# Mutating a nanobody against an eL8/eL30/eS12/Gadd45 domain protein

The target is a ribosomal protein eL8/eL30/eS12/Gadd45 domain-containing protein from Eubacteriales.

Target sequence: MDVDRTENKNRVVGLREVLASLKEDKISKIYLAKDSDAAYKERVLTAALEKNVQVEVGGTSAEFAEKCGLAHNRASVVGVLKH

Starting nanobody, numbered sequentially rather than by an antibody scheme: QVQLAETGGGLVQPGGARTLSCAASESILNIDAMGWYRQAPGKPRELVAEITKANVLEYGDSLKGRFTISRDNAANTVNLQMNNLAPEDTALYYCNAKKIIGGREYQYWGQGTQVTVSS

Predicted complex (target, then binder):
């Protein structure tokens, strides 16, 4: 899982931010944690499919939060921003 | 009935690279998911990588980002690029295909190709 290779300014974290950025066509790739619940996964996958954005499933929300520098929140989805 | 043929296995030195290729007997555009599993002696078969026709990717937990799965629609293959190979990657690598027919999932397997990482 290469989520730790994205800089803060080149990514959005969390379901709300990822869905909003997908609507604006700002996302080039999505990382989705394996341990997110089924409804959470379905929302991400459906939105990504509509916009033809690749989703990579793997890792845990705890790993995502650590790699994104989040001391107190879980991160189950990360979106990589287009240039 | 989907038939799968793996190529690209063999002996490789530690730190080396390999590309496995899986050809399908029907268009991969009609296959819901394709991927790679591996089985080392005395261990259960485990997921290596899978890609769905909706372009959703999943990798096994033990790969440490060293493997990449891709589809080649023109060649009608699914390929696994393996980098920085280590002895623990020694296994029989199987191509797998999944089809949803009538709401049920059917799986198809290749015969496997051996990858051996040894000095």
């Amino acid at each position: 899982m290469d989520v730790d290779r994205t800089e803060n300014k080149n990514r959005v974290v969390g379901l709300r931010e990822v869905l909003a950025s997908l609507k604006e066509d700002k996302i080039s790739k999505i990382y989705l944690a394996k341990d997110s619940d089924a409804a959470y996964k379905e929302r991400v996958l459906t939105a990504a499919l509509e916009k033809n954005v690749q989703v990579e499933v793997g890792g845990t929300s705890a790993e995502f939060a650590e790699k994104c520098g989040l001391a107190h929140n879980r991160a189950s989805v990360v979106g990589v921003l287009k240039h | 009935q989907v038939q799968l043929a793996e190529t690209g296995g063999g002996l490789v030195q530690p730190g080396g690279a390999r590309t496995l290729s899986c050809a399908a007997s029907e268009s991969i555009l009609n296959i819901d998911a394709m991927g790679w599993y591996r089985q080392a002696p005395g261990k259960p078969r485990e997921l290596v990588a899978e890609i769905t026709k909706a372009n959703v990717l999943e990798y096994g937990d033990s790969l440490k980002g060293r493997f990449t799965i891709s589809r080649d629609n023109a060649a009608n293959t699914v390929n696994l690029q393996m980098n920085n190979l280590a002895p623990e990657d020694t296994a029989l690598y199987y191509c797998n295909a999944k089809k949803i027919i009538g709401g049920r999932e059917y799986q198809y397997w290749g015969q496997g190709t051996q990858v051996t990482v040894s000095s």

All structures here are modeled, so read every effect on binding as a prediction, not a measurement.

## CDR2 and the target's strand

Round 1 makes V56I in the binder's CDR2, where the valine rests against L45 of a target helix. As long as V56I is included, the binder is predicted to underperform the starting design, which remains the working design. The variant has no reliable docked arrangement. Isoleucine adds only one carbon, so space here may be tight.

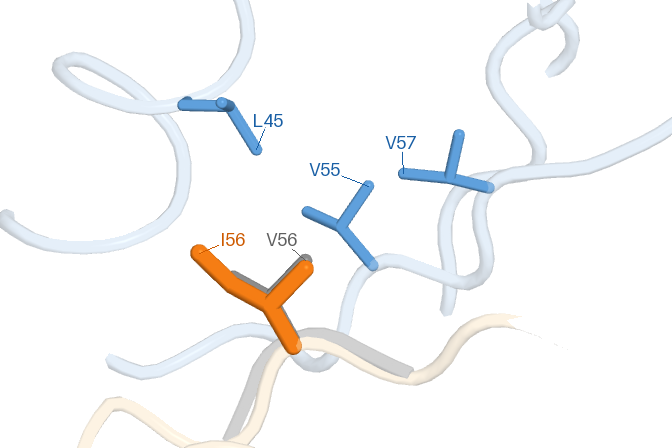
V56I near target L45, V55 and V57, with the old side chain gray, the new one orange and target residues blue. In every panel, a dashed line is a polar contact in that particular model; the text follows the consensus of the predictions, so the two can differ.

Round 2 combines L57A and E58M. Binder L57 lies against target Q54 and E56, and its backbone hydrogen-bonds to that of target V55 and V57, as neighboring β-strands do. Binder E58 forms a salt bridge with K34 in a target loop. Due to these mutations, the modeled interaction is undermined, and both are dropped. No dependable complex emerges. Alanine may cover the strand pairing too poorly, though this round cannot separate the two changes.

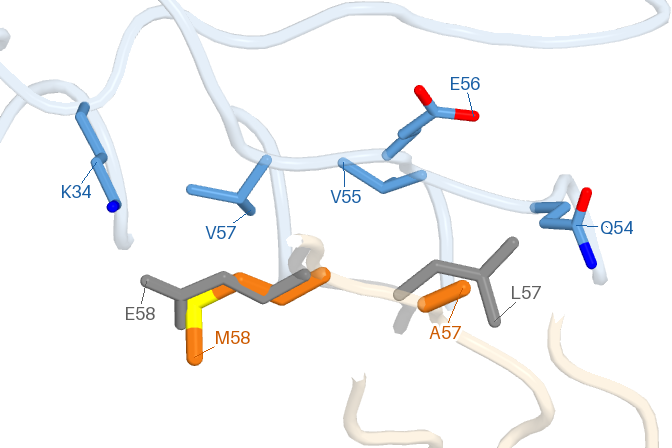
L57A and E58M overlaid on the earlier pose, with target K34 and Q54 through V57.

Round 3 pairs L57G, at the same strand contact, with Y59K, replacing a CDR2 tyrosine that leans on target E56. The double variant shows poorer predicted binding and is set aside. Its placement is uncertain. Lysine could in principle pair with the glutamate, but glycine's flexibility, the loss of the ring, or both may cost more.

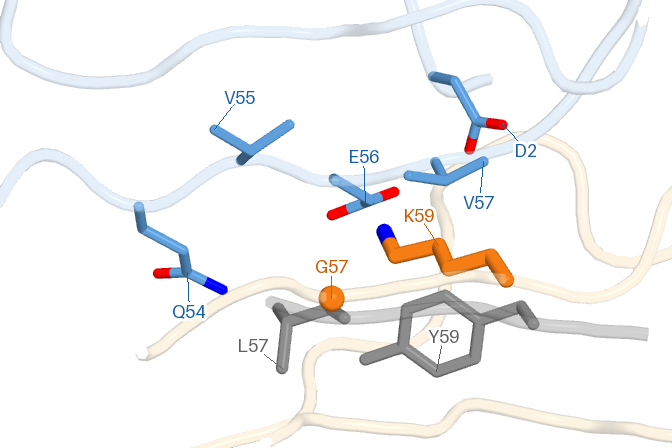
L57G and Y59K beside target D2 and Q54 through V57.

Round 4 tries K53V in CDR2 and K99R in CDR3. Neither lysine keeps in contact with the target. What the pair does to predicted binding is leave it about as is, so the working design stands. The new residues also stay clear of the target, which probably explains the indifference. Binder E58 stops packing against target K34, at no evident cost.

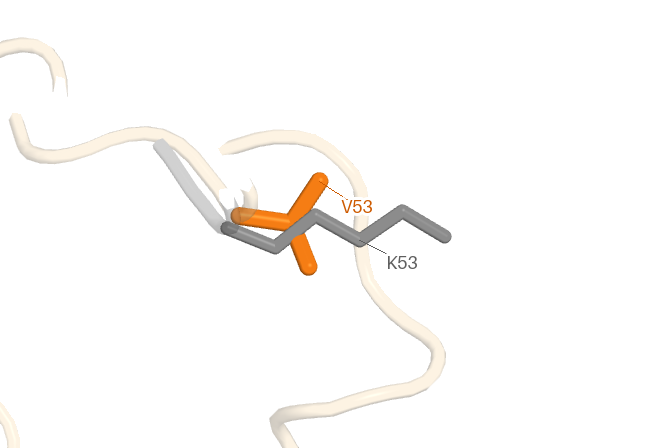
K53V, with no target residue near enough to draw.

Round 5 makes Y59H, putting a smaller, more polar ring where the tyrosine meets target E56. With Y59H included, the binder is expected to fall behind the working design, and tyrosine stays. The model settles on no clear binding mode. Aromatic character alone seems insufficient, and tyrosine's broader surface may matter.

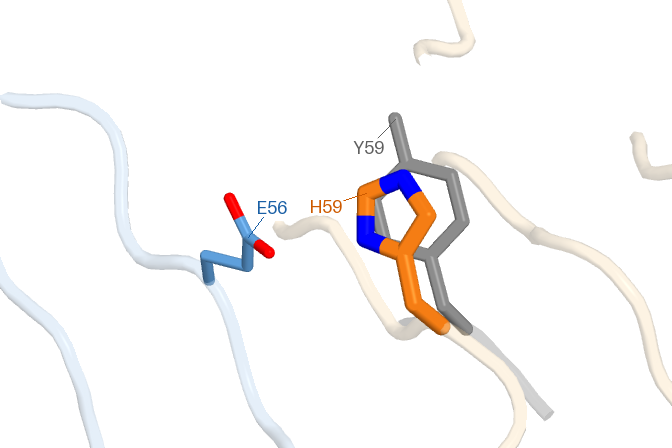
Y59H next to target E56.

Round 6 makes L57V, shortening the binder side chain that lies over target Q54 and E56. Due to L57V, the predicted interaction is reinforced, and this becomes the working design. Valine keeps those contacts and the backbone bonds to target V55 and V57, while binder E58 eases away from target K34. Since nothing new is touched at this position, a likely reason is that β-branched valine favors the extended shape needed for strand pairing.

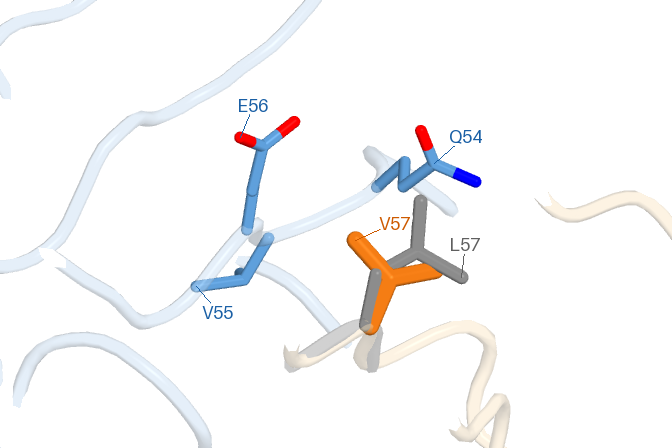
L57V against target Q54, V55 and E56.

## Around target K34 and Q54

Round 7 tests E58M alone. The binder's glutamate now only grazes target K34 and V57. The E58M variant shows essentially unchanged computed binding and is not kept. Methionine settles against target V57 without apparent benefit. The negative charge seems dispensable here, which points to L57A as the likelier trouble in round 2, although the background differs.

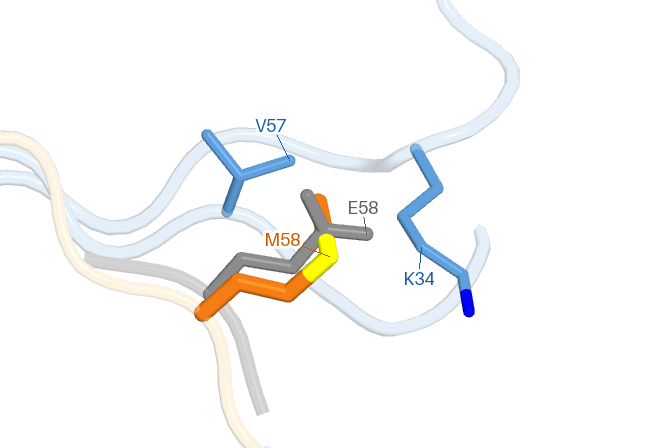
E58M near target K34 and V57.

Round 8 makes V57E in the binder, at the valine that pairs with the target strand and touches target Q54 and E56. What V57E does to modeled binding is weaken it sharply, so valine stays. No trustworthy complex results. The new carboxylate would sit near target E56, where like charges should repel, and glutamate is also a poorer strand former.

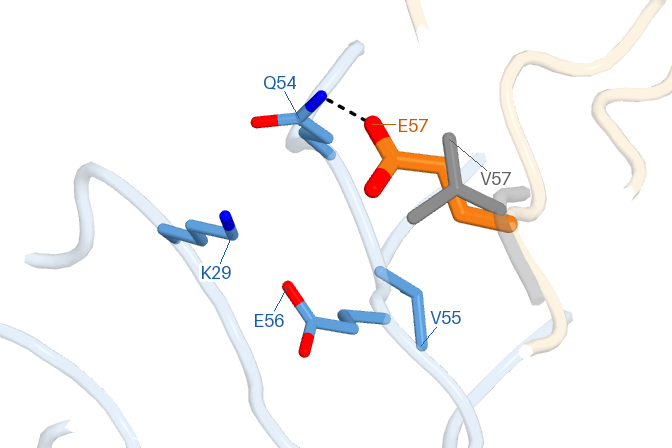
V57E with target K29, Q54, V55 and E56.

Round 9 makes N55S in CDR2. The binder's asparagine lies against target Q54, hydrogen-bonds to it, and makes a backbone bond with target V55. As long as N55S is present, the binder is predicted to trail the working design badly, and the mutation is discarded. The variant cannot be placed with confidence. Serine is polar too, but probably too short to reproduce the amide's fit with the glutamine.

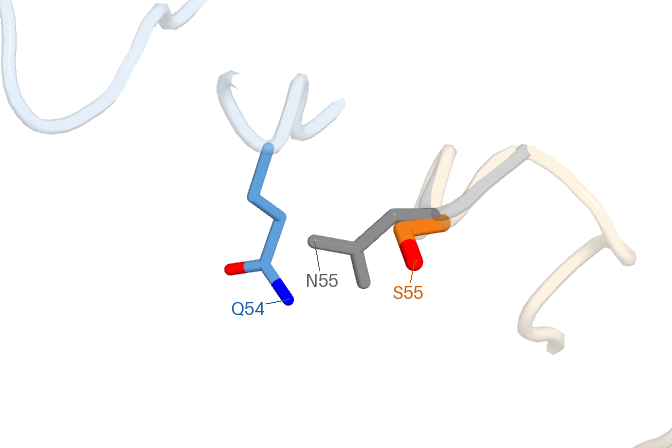
N55S beside target Q54.

Round 10 makes E58W at the binder position that brushes target K34 and V57. Due to E58W, the computed interaction is severely undermined, and it is not carried on. The docking becomes unreliable. Since flexible methionine is tolerated, the rigid bulk of the indole is a likelier problem than the loss of charge.

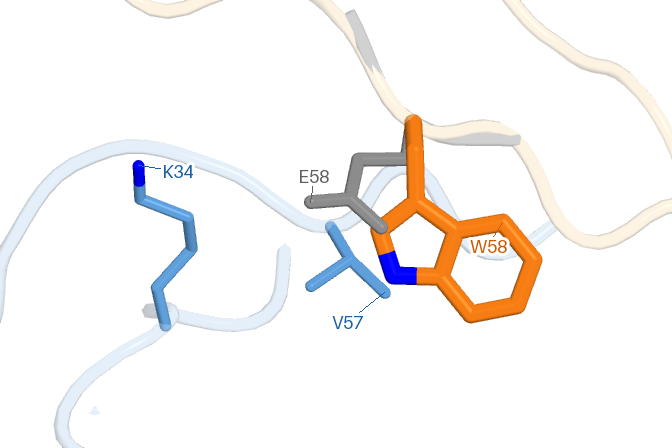
E58W near target K34 and V57.

Round 11 combines E58R, at that same lightly engaged position, with K99R, whose lysine has no lasting target contact. This variant shows better predicted binding, and both mutations enter the working design. Binder R58 only skims target V57, and R99 stays out of contact, so the contacts do not explain the gain. Added positive charge might suit the acidic residues around the target site, but neither mutation can be credited alone.

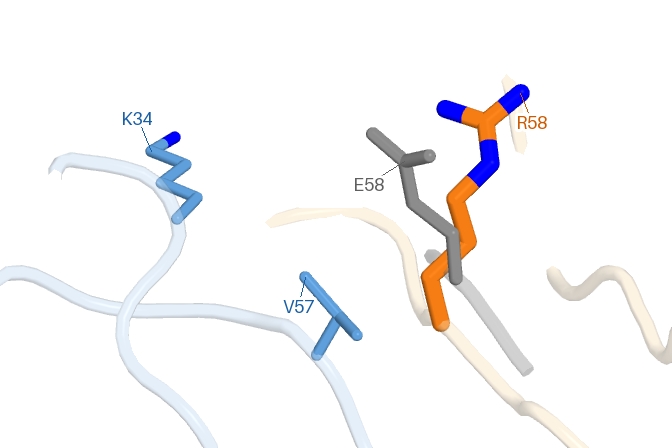
E58R near target K34 and V57.

## Between the target's strand and helix

Round 12 makes V56P, where the binder's valine nestles against target L45 and V55. What V56P does to predicted binding is weaken it greatly, and it is rejected. The model offers no credible docking. Proline restricts the backbone and lacks an amide hydrogen, so it probably distorts the segment that pairs with the target.

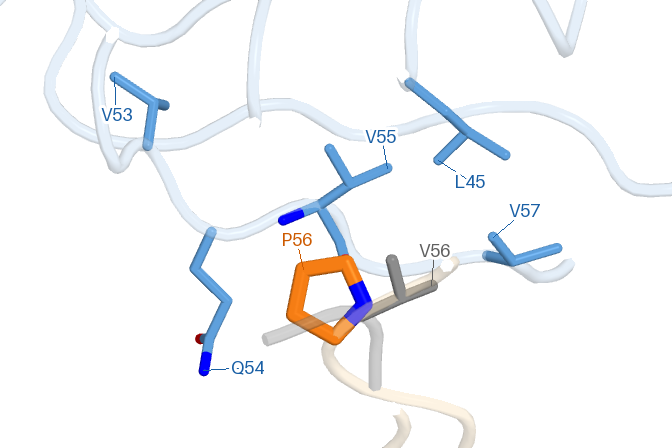
V56P overlaid on the earlier pose, with target L45 and V53, Q54, V55 and V57.

Round 13 makes V56T, exchanging a methyl for a hydroxyl in the same contact with target L45 and V55. With V56T included, the binder is expected to underperform the working design, so valine remains. Threonine still touches target L45 but no longer packs with target V55, and binder N55 loses its backbone bond to that residue. Together with the isoleucine and proline results, this suggests a site selective for both shape and hydrophobicity.

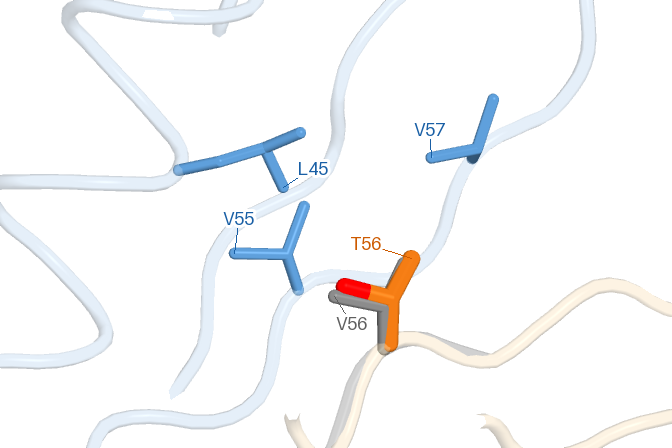
V56T among target L45, V55 and V57.

Round 14 restores two starting residues through V57L and R58E. Binder V57 holds the strand pairing over target Q54 and E56, while R58 just reaches target V57. Due to these reversions, the modeled interaction is greatly undermined, and neither is kept. Leucine retains the strand contacts and E58 regains its salt bridge with target K34, but binder N55 loses its hydrogen bond and packing with target Q54. The salt bridge seems a poor trade for that contact, though the blame cannot be divided between the mutations.

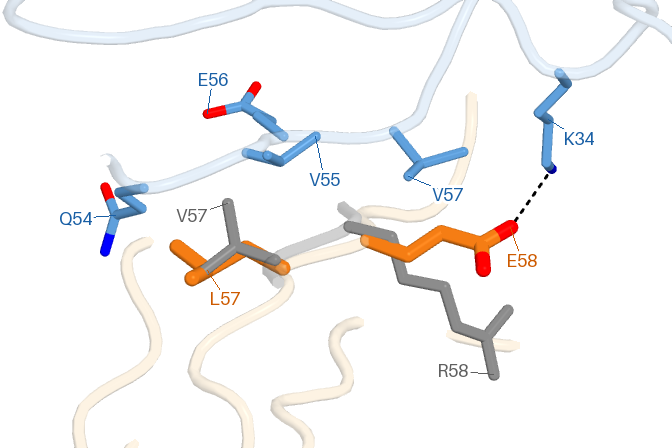
V57L and R58E with target K34 and Q54 through V57.

Round 15 combines A54Q and Y59V in CDR2. Binder A54 hardly reaches L49 on the target helix, and Y59 rests on target E56. The variant shows poorer computed binding and is dropped. The new glutamine lies against target L49, and valine still touches target E56. Losing the tyrosine ring is a plausible cause, given Y59H, but the two effects are not separated.

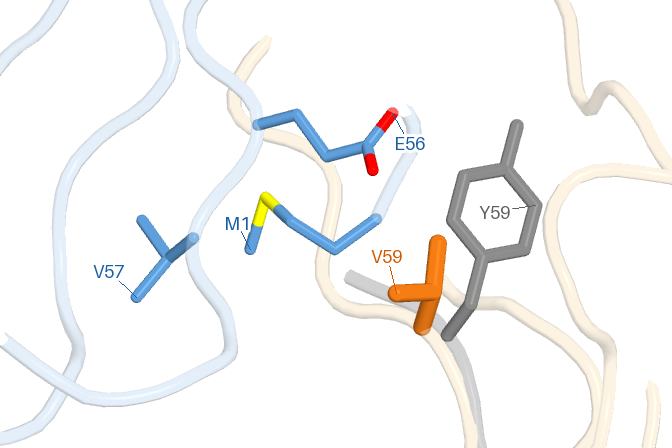
Y59V near target M1, E56 and V57.

Round 16 makes N55D, turning the binder amide that hydrogen-bonds to target Q54 into a carboxylate of similar size. What N55D does to expected binding is weaken it drastically, so asparagine stays. No convincing complex is found. Aspartate adds a charge and cannot donate a side-chain hydrogen bond. With serine also disfavored, the position seems to need both the amide's reach and its chemistry.

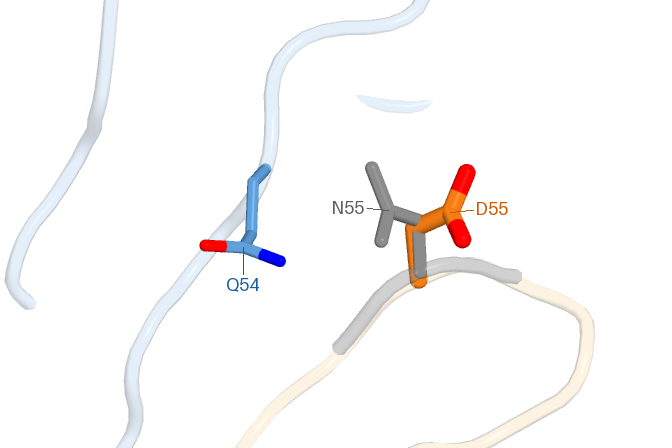
N55D overlaid on the earlier pose, beside target Q54.

## Target E42, L49 and E56

Round 17 makes A54R, lengthening the binder side chain that sits just at the edge of target L49. As long as A54R is included, the binder is predicted to outbind the working design, and the mutation is adopted. Arginine lies along target L49 and forms a salt bridge with target E42. It likely suits this helix because its hydrocarbon stem can cover the leucine while its charged tip reaches the glutamate.

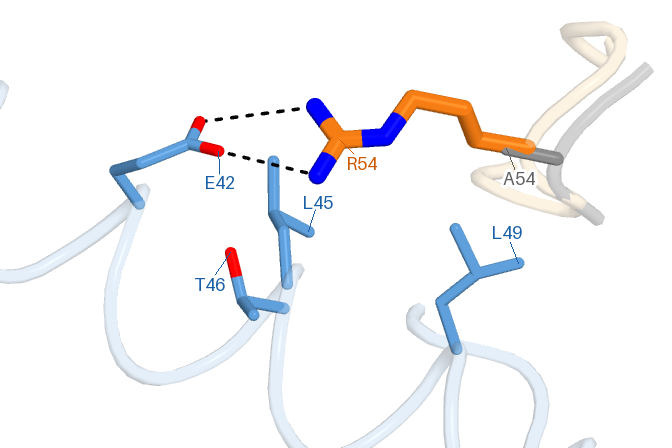
A54R facing target E42, L45, T46 and L49.

Round 18 makes R54F, replacing the binder arginine that spans target L49 and E42. Due to R54F, the predicted interaction is heavily undermined, and arginine is retained. Phenylalanine still contacts target L49, but the salt bridge is gone. This suggests that the charge pairing, more than simply covering the leucine, underlies arginine's advantage.

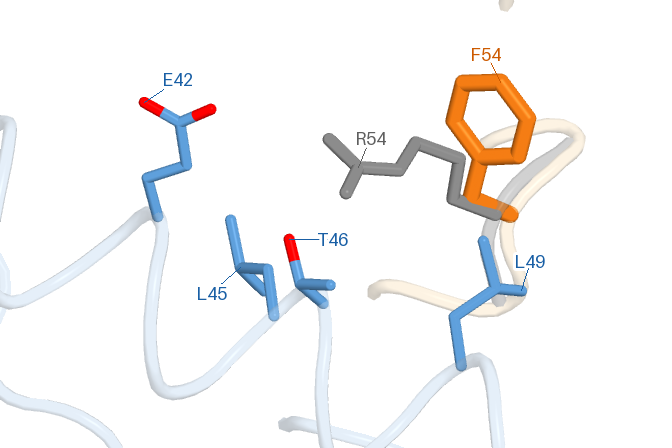
R54F facing target E42, L45, T46 and L49.

Round 19 makes Y59T, at the binder tyrosine lying against target E56. The Y59T variant shows much poorer modeled binding and is not kept. Threonine hydrogen-bonds to target E56, but the interface shifts. Binder I51 now touches target Q54, and the backbone of binder I69 hydrogen-bonds to it. Binder N55 gives up its hydrogen bond and packing with target Q54 and bonds to target N52 instead. The tyrosine ring may help hold CDR2 in register, a role these new bonds apparently cannot replace.

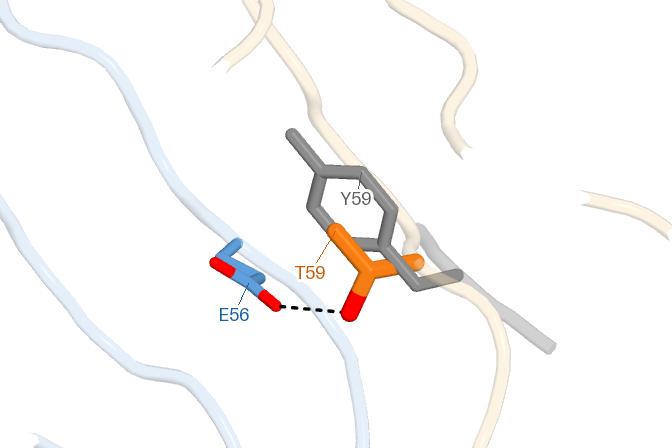
Y59T next to target E56.

## The resulting interface

The best design overall comes from round 17 and carries A54R, L57V, E58R and K99R. Its predicted binding is far better than the starting nanobody's, with moderate confidence in the modeled interface.

Final sequence: QVQLAETGGGLVQPGGARTLSCAASESILNIDAMGWYRQAPGKPRELVAEITKRNVVRYGDSLKGRFTISRDNAANTVNLQMNNLAPEDTALYYCNAKRIIGGREYQYWGQGTQVTVSS

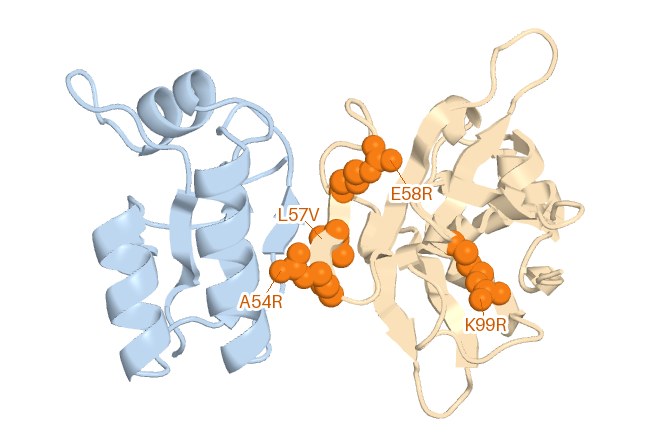
The whole final complex, with the target pale blue, the binder pale orange and the side chains that differ from the start as orange spheres.

The predictions favor a binder whose CDR2 pairs backbone to backbone with target V55 and V57 while reaching across to the nearby helix. At binder position 54 they favor arginine, which covers target L49 and pairs with target E42. Position 55 does best with asparagine's neutral amide against target Q54, and position 56 with a small hydrophobic valine against target L45. Position 57 prefers a strand-forming valine over target Q54 and E56, and position 59 a full tyrosine ring on target E56. Arginines at 58 and 99 are favored as a pair, for reasons the contacts leave unclear, and a salt bridge from position 58 to target K34 appears unnecessary.

The models argue against negative charge at binder positions 55 and 57, a shorter side chain at 55, and extra bulk, polarity or proline at 56. They also disfavor tryptophan at 58, smaller residues at 59 and a purely hydrophobic ring at 54. A new hydrogen bond or salt bridge is not expected to pay off if it costs binder N55 its hold on target Q54.